A lone tyrosine stands among the acidic, polar and aliphatic side chains of a helical site on the target, a putative phospholipase C-beta-2 from Planctomycetota. The binder is a 63-residue miniprotein that meets this site with two helices and the loop between them.

Target sequence, possibly a single domain: MTSQAQTVPEILRRIHSLYLQLDELRGRLMKGPRLAQAHQEQIRQAEKNLELTKKAHTEARMASHAKQLEYEQKLADIQRRKGRLLECDDNREYQLLKDQIAADEMAASVLADEAIELMARVEEMAVKVQEAEAAVAAAKETAARWQEEFARQEPIIRSDMAEVEKELKHLITQLDAMLPYEIKDLYQRTLRSKGSDALAPLRGEFCGGCNQHVPINMRSELICGKPIWCRSCGRLLYIADEGR

Starting binder: MTELEKAGQKRWKRIRREALRKFKEEFKEAGLPPPSMKDLKKMMKEAMKAYRAEMKVIKEAAQ

This is the structural model for those sequences.
């Protein structure tokens, strides 16, 4: 990290690198609360789906029960008419009851079909409730696992940030001693206010921050070691490599 | 949802419908009254057992 002799471009390059590292660490630190909110929303959606699925299961059970009662009533009607048939003395009445019993048995057969299908639907919904319960449990487990990981990472992230900030302060102090006093106030304000947005490498003929062309006279001054600001974006430029 | 789940639901529907048709026919041929709701529930449980046994064989053959 440290070298025995550092040039202004090397110091600026290192400062920019440290600001970028700080941005990355801050981003990781801010993800914790945002991910926690996302996980809580996932849990709420799973719980809502479970509630809706339980309601649908209850509705299926009610429909099944109603059809079962309808079937049982039809069976009772058939038995009552068969009892009347056994007591029948008139051939005309006998044939009428027989026809009515046959019609009732056909209706009962349809009701049996419907009752069996509704019973199958109840079982299908019971499985869906179990699946929805598992989804809630899985969402809660995932949220807990992410919270534990962030809790383990947070102090490491904060320690790394402190180390980066310490080195950054050292390099800025070193830069302060190397630059003309005439521009000291401007570059200090720029670094404090913009951080990583205060600096850019010169990439060929272009600002590495905004990708706008940098005139040849400015590039020549930069090579000579003068502090040069990009006229398009205001970033402090530095040469990206050691071979000026 | 899945192709396996859809195929299983279709097979289950066919099995329970065939079981009910045979059950009704057996009662009629025996001269018995139409099956009670208790009889139908028992038939349904046996149909489910048959379905599960068949699906277990199919899943084992597919590996």
């Amino acid at each position: 990290m440290t070298s025995q002799a550092q040039t202004v471009p090397e110091i600026l390059r290192r400062i920019h690198s440290l600001y970028l590292q700080l941005d990355e660490l801050r981003g990781r630190l801010m993800k914790g609360p945002r991910l926690a909110q996302a996980h809580q929303e996932q849990i709420r959606q799973a719980e809502k789906n479970l509630e809706l699925t339980k309601k649908a299961h209850t509705e299926a059970r009610m429909a099944s029960h109603a059809k079962q009662l309808e079937y049982e009533q039809k069976l009772a009607d058939i038995q009552r008419r068969k009892g009347r048939l056994l007591e029948c003395d008139d051939n005309r009445e006998y044939q009428l009851l027989k026809d009515q019993i046959a019609a009732d048995e056909m209706a009962a057969s349809v009701l049996a079909d419907e009752a069996i299908e509704l019973m199958a639907r109840v079982e299908e919904m019971a499985v869906k409730v179990q699946e929805a319960e598992a989804a809630v449990a899985a969402a809660k487990e995932t949220a807990a696992r992410w919270q534990e990981e962030f809790a383990r990472q947070e102090p490491i992230i904060r320690s790394d940030m402190a180390e980066v900030e310490k080195e950054l302060k050292h390099l800025i102090t070193q830069l302060d001693a190397m630059l003309p006093y005439e521009i000291k106030d401007l570059y200090q304000r720029t670094l404090r206010s913009k951080g990583s947005d205060a600096l850019a490498p010169l990439r060929g003929e272009f600002c590495g921050g905004c990708n706008q062309h940098v005139p040849i006279n400015m590039r020549s001054e930069l090579i000579c070691g003068k502090p040069i600001w990009c006229r398009s974006c205001g970033r402090l430029l530095y040469i990206a490599d050691e071979g000026r | 949802m899945t192709e396996l789940e859809k195929a299983g639901q279709k097979r289950w529907k066919r099995i329970r419908r065939e079981a009910l048709r045979k059950f009704k026919e057996e009662f009629k041929e025996a001269g018995l009254p139409p099956p009670s709701m208790k009889d139908l529930k028992k038939m349904m449980k046996e149909a489910m057992k048959a379905y599960r046994a068949e699906m277990k064989v199919i899943k084992e053959a597919a590996q």

All structures here are modeled, and every effect on binding is a prediction drawn from them, not a measurement. Each replacement is made in the best binder so far, called the working design, and judged against it.

## Design 1: Lys24 to Arg

Replacing Lys24 with Arg is predicted to reduce binding. From the first helix, the lysine hydrogen-bonds to target Ser109, including its backbone, and forms a salt bridge with target Asp113. Arginine keeps the charge, but its broader tip may fit this arrangement poorly. The variant cannot be placed reliably on the target.

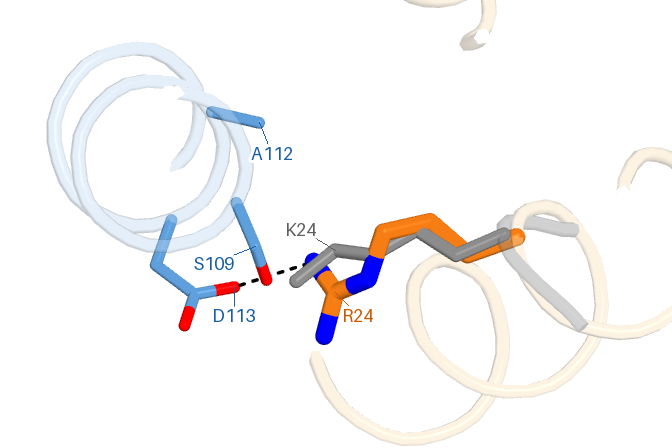
Lys24 to Arg, with the old side chain in gray, the new one in orange, and target Ser109, Ala112 and Asp113 in blue. In every panel, a dashed line is a polar contact in that particular model; a bond that most other predictions lack is treated as absent in the text.

## Design 2: Pro35 to Ala

Modeling suggests that Pro35 to Ala loosens binding. The backbone of this loop proline hydrogen-bonds to target Tyr71, whereas the alanine variant has no dependable bound arrangement. Alanine offers the same carbonyl, so proline's ring may serve to hold it in position.

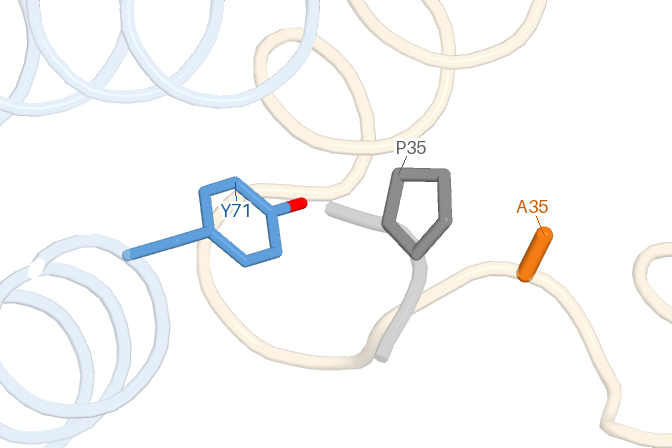
Pro35 to Ala beside target Tyr71, overlaid on the working design's pose.

## Design 3: Met37 to Glu

Met37 to Glu is expected to leave the binder less tightly bound. Early in the second helix, the methionine lies against target Gln68, Tyr71 and Glu72. With glutamate the docking becomes uncertain, plausibly because a negative charge replaces nonpolar surface beside Glu72.

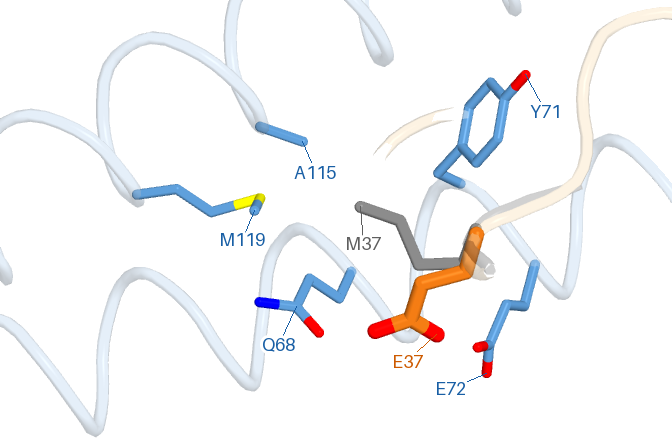
Met37 to Glu, overlaid on the earlier pose, with target Gln68, Tyr71, Glu72, Ala115 and Met119.

## Design 4: Met37 to Gln

For Met37 to Gln, the prediction is again reduced binding, and no clear binding mode emerges. Glutamine is neutral and close to methionine in size, so repulsion cannot explain both losses. The surface around target Tyr71 seems to prefer a hydrophobic partner.

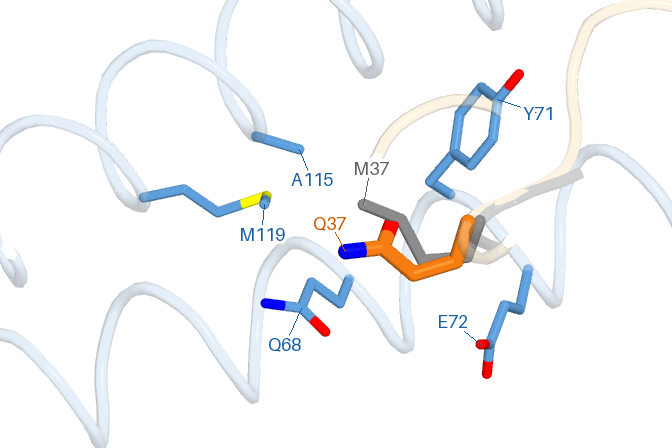
Met37 to Gln, overlaid on the earlier pose, with target Gln68, Tyr71, Glu72, Ala115 and Met119.

## Design 5: Met48 to Leu

The modeled complex suggests that Met48 to Leu tightens binding greatly, and Leu48 enters the working design. The methionine only grazes target Glu123, and the leucine makes no persistent target contact at this stage, so the contacts do not explain the gain. Leucine might stabilize the second helix or the binder's own packing.

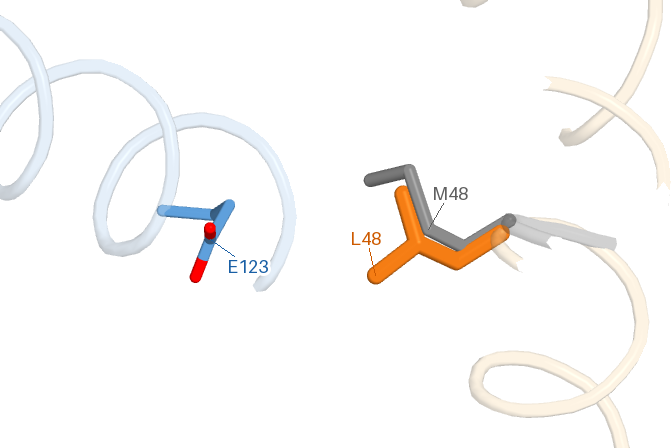
Met48 to Leu near target Glu123.

## Design 6: Leu40 to Asp

Leu40 to Asp is expected to leave the binder far less tightly bound. The leucine, in the second helix, rests against target Tyr71, while the aspartate variant finds no convincing placement. A short, charged side chain probably covers the ring poorly and is costly to remove from water.

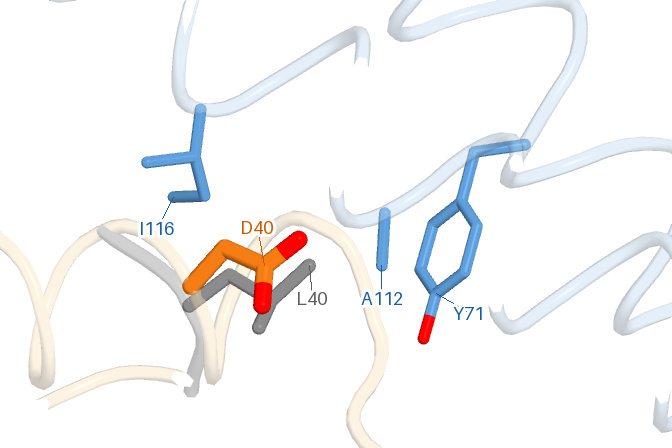
Leu40 to Asp, superimposed on the earlier pose, with target Tyr71, Ala112 and Ile116.

## Design 7: Arg17 to Lys

Arg17 to Lys is computed to reduce binding. At this first-helix position, both side chains carry a positive charge and only brush target Glu117. The contacts leave the loss unexplained, and Arg17 stays.

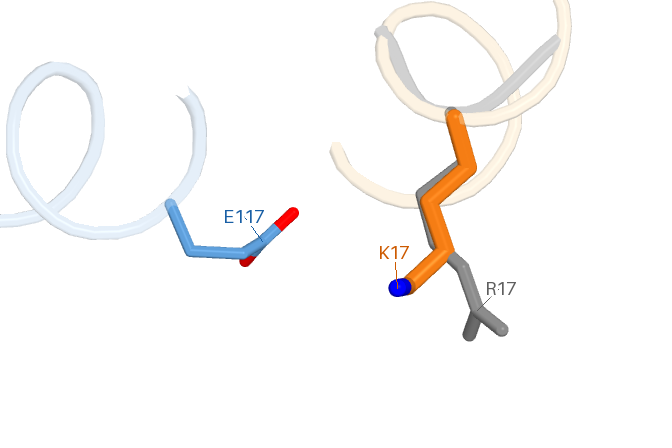
Arg17 to Lys near target Glu117.

## Design 8: Lys41 to Arg

The model indicates that Lys41 to Arg tightens binding, and the replacement is carried forward. From the second helix, the lysine hydrogen-bonds to target Gln68 and leans on target Met119. Arginine keeps both interactions and adds a salt bridge to target Glu72. Its longer reach and forked tip probably let it serve both polar partners at once.

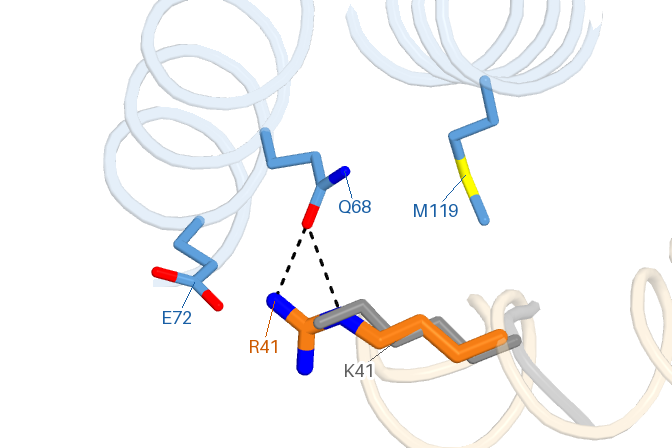
Lys41 to Arg with target Gln68, Glu72 and Met119.

## Design 9: Glu29 to Lys

Glu29 to Lys is expected to leave the binder more tightly bound, so Lys29 joins Leu48 and Arg41 in the working design. Neither side chain at this first-helix position makes lasting contact with the target. The charge reversal may improve long-range attraction to the acidic site, or it may act within the binder.

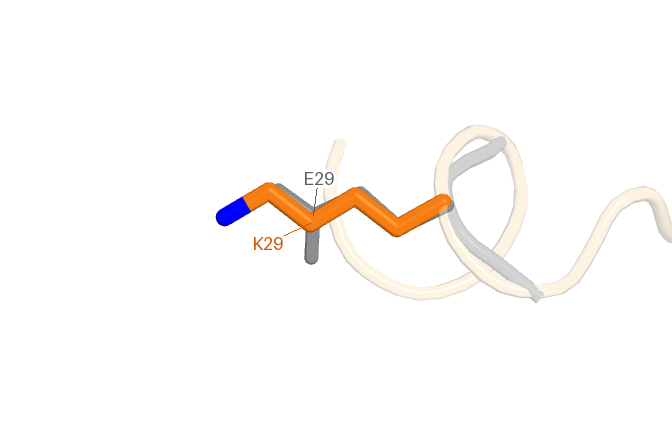
Glu29 to Lys, with no target residue close enough to be drawn.

## Design 10: Arg16 to Ala

For Arg16 to Ala, the prediction is essentially unchanged binding. The arginine, in the first helix, lies across target Ile116 and Ala120 and forms a salt bridge with target Glu117. Alanine loses the bridge and only skims the other two residues.

New contacts elsewhere may compensate: binder Gln9 meets target Glu124, while binder Trp12 hydrogen-bonds to the backbone of target Ala120 and rests against target Glu123. With no net gain, Arg16 is retained.

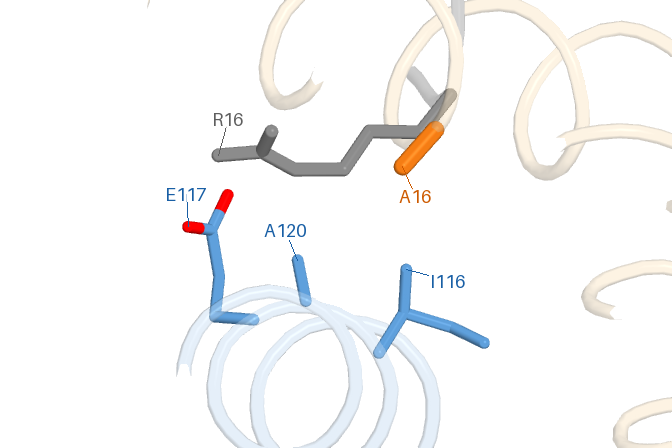
Arg16 to Ala with target Ile116, Glu117 and Ala120.

## Design 11: Arg17 to Lys revisited

Modeling suggests that Arg17 to Lys, now in a binder carrying Arg41 and Lys29, does not appreciably change binding. Here Arg17 forms a salt bridge with target Glu117, which lysine reduces to a glancing contact. The contacts do not reveal why the same replacement costs more in Design 7, but its effect may depend on the surrounding sequence. The arginine is kept.

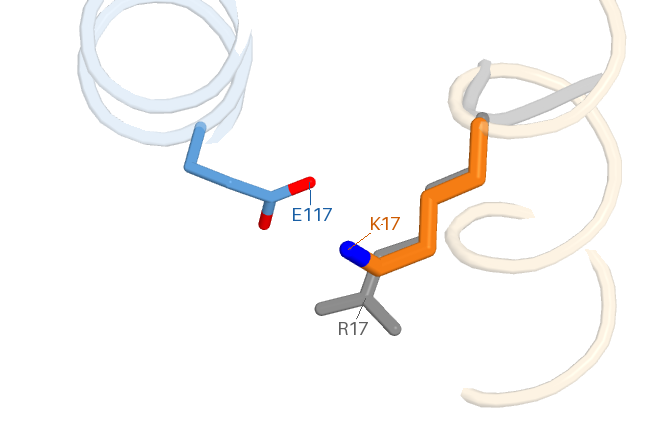
Arg17 to Lys beside target Glu117.

## Design 12: Lys13 to Arg

Lys13 to Arg is expected to leave the binder about as tightly bound, and it is not adopted. The lysine, in the first helix, has only marginal contact with target Glu117, and arginine makes none that persists. There appears to be little to lose at this edge of the interface.

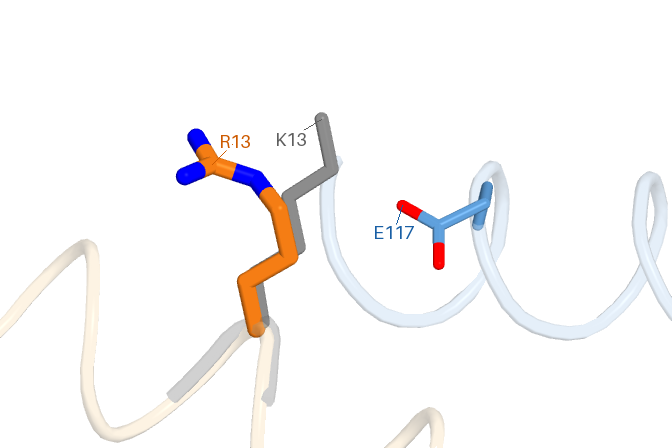
Lys13 to Arg near target Glu117.

## Design 13: Pro35 to Val

Pro35 to Val is predicted to reduce binding sharply. The loop's backbone hydrogen bond to target Tyr71 can no longer be assessed, because the variant's position is uncertain. Valine is nonpolar and near proline in size, so this result, together with alanine's, points to backbone restraint as proline's likely contribution.

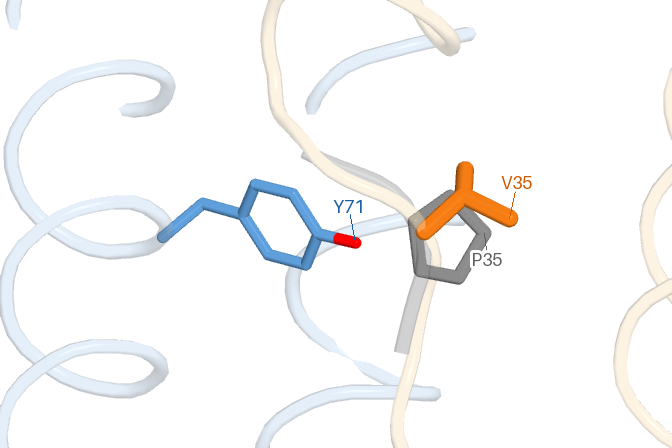
Pro35 to Val beside target Tyr71.

## Design 14: Arg17 to Gln

The modeled complex suggests that Arg17 to Gln leaves binding much the same, and the working design stands. Neutral glutamine gives up the salt bridge to target Glu117 and keeps only a faint contact. As in Design 11, the bridge seems to add little, perhaps because water competes for both charges.

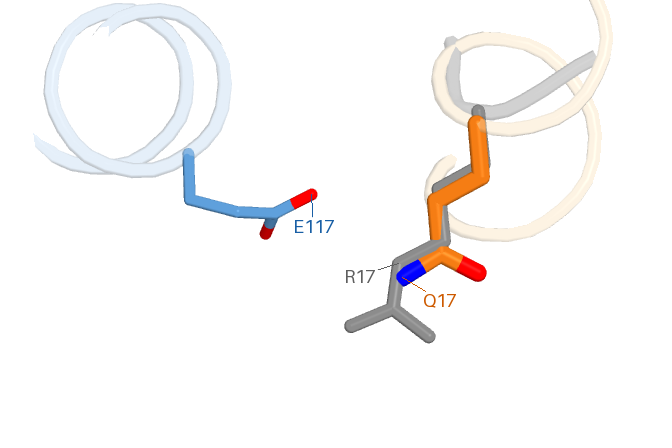
Arg17 to Gln beside target Glu117.

## Design 15: Leu40 to Gln

Leu40 to Gln is expected to leave the binder much less tightly bound. In the working design, the leucine sits against target Tyr71 and Ala112, whereas glutamine yields no trustworthy complex. Since a neutral amide and a charged aspartate both fare so poorly, the likely common cause is lost hydrophobic packing.

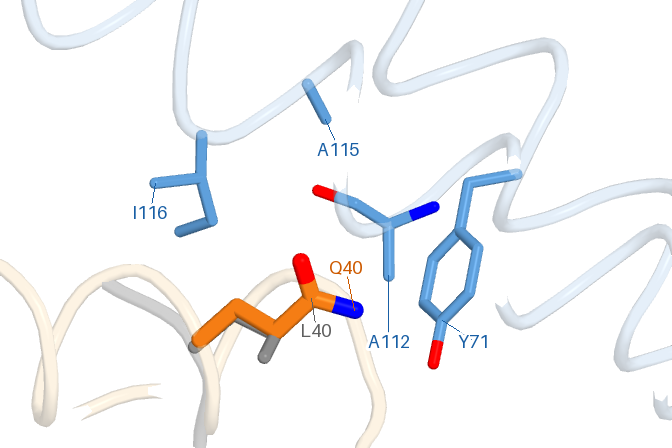
Leu40 to Gln, superimposed on the earlier pose, with target Tyr71, Ala112, Ala115 and Ile116.

## The resulting binder

The best design overall is Design 9, which combines Met48 to Leu, Lys41 to Arg and Glu29 to Lys. It is predicted to bind far better than the starting binder, and its interface is modeled with confidence.

Final binder: MTELEKAGQKRWKRIRREALRKFKEEFKKAGLPPPSMKDLRKMMKEALKAYRAEMKVIKEAAQ

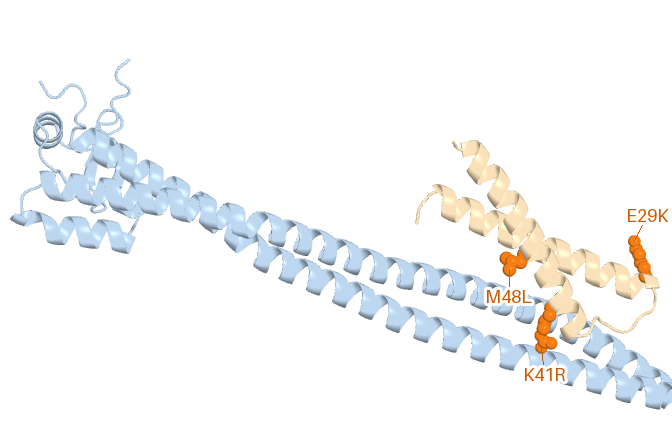
The whole final complex, with the target in pale blue, the binder in pale orange and the side chains that differ from the start as orange spheres.

## What the target asks of a binder

The predictions favor hydrophobic side chains around target Tyr71, supplied by binder Met37 and Leu40, with Pro35 presenting the loop backbone to the same tyrosine. Binder Leu20, Met43 and Met44 cover target Ile116, and binder Pro34 meets target Leu75, although no replacement tests these positions.

Around this nonpolar center, the models favor positive side chains matched to their partners: lysine at binder position 24 for target Ser109 and Asp113, and arginine at 41 for target Gln68 and Glu72. They also prefer Leu48 and Lys29 in the binder, for less evident reasons. In the final model, Leu48 does lie against target Glu123, which also pairs with binder Arg52.

Binder positions 13, 16 and 17, near target Glu117, are more tolerant in the final sequence, though lysine at 17 is unfavorable in an earlier one. Above all, the predictions argue against polar or acidic residues at binder positions 37 and 40, the loss of proline at 35, and arginine in place of Lys24.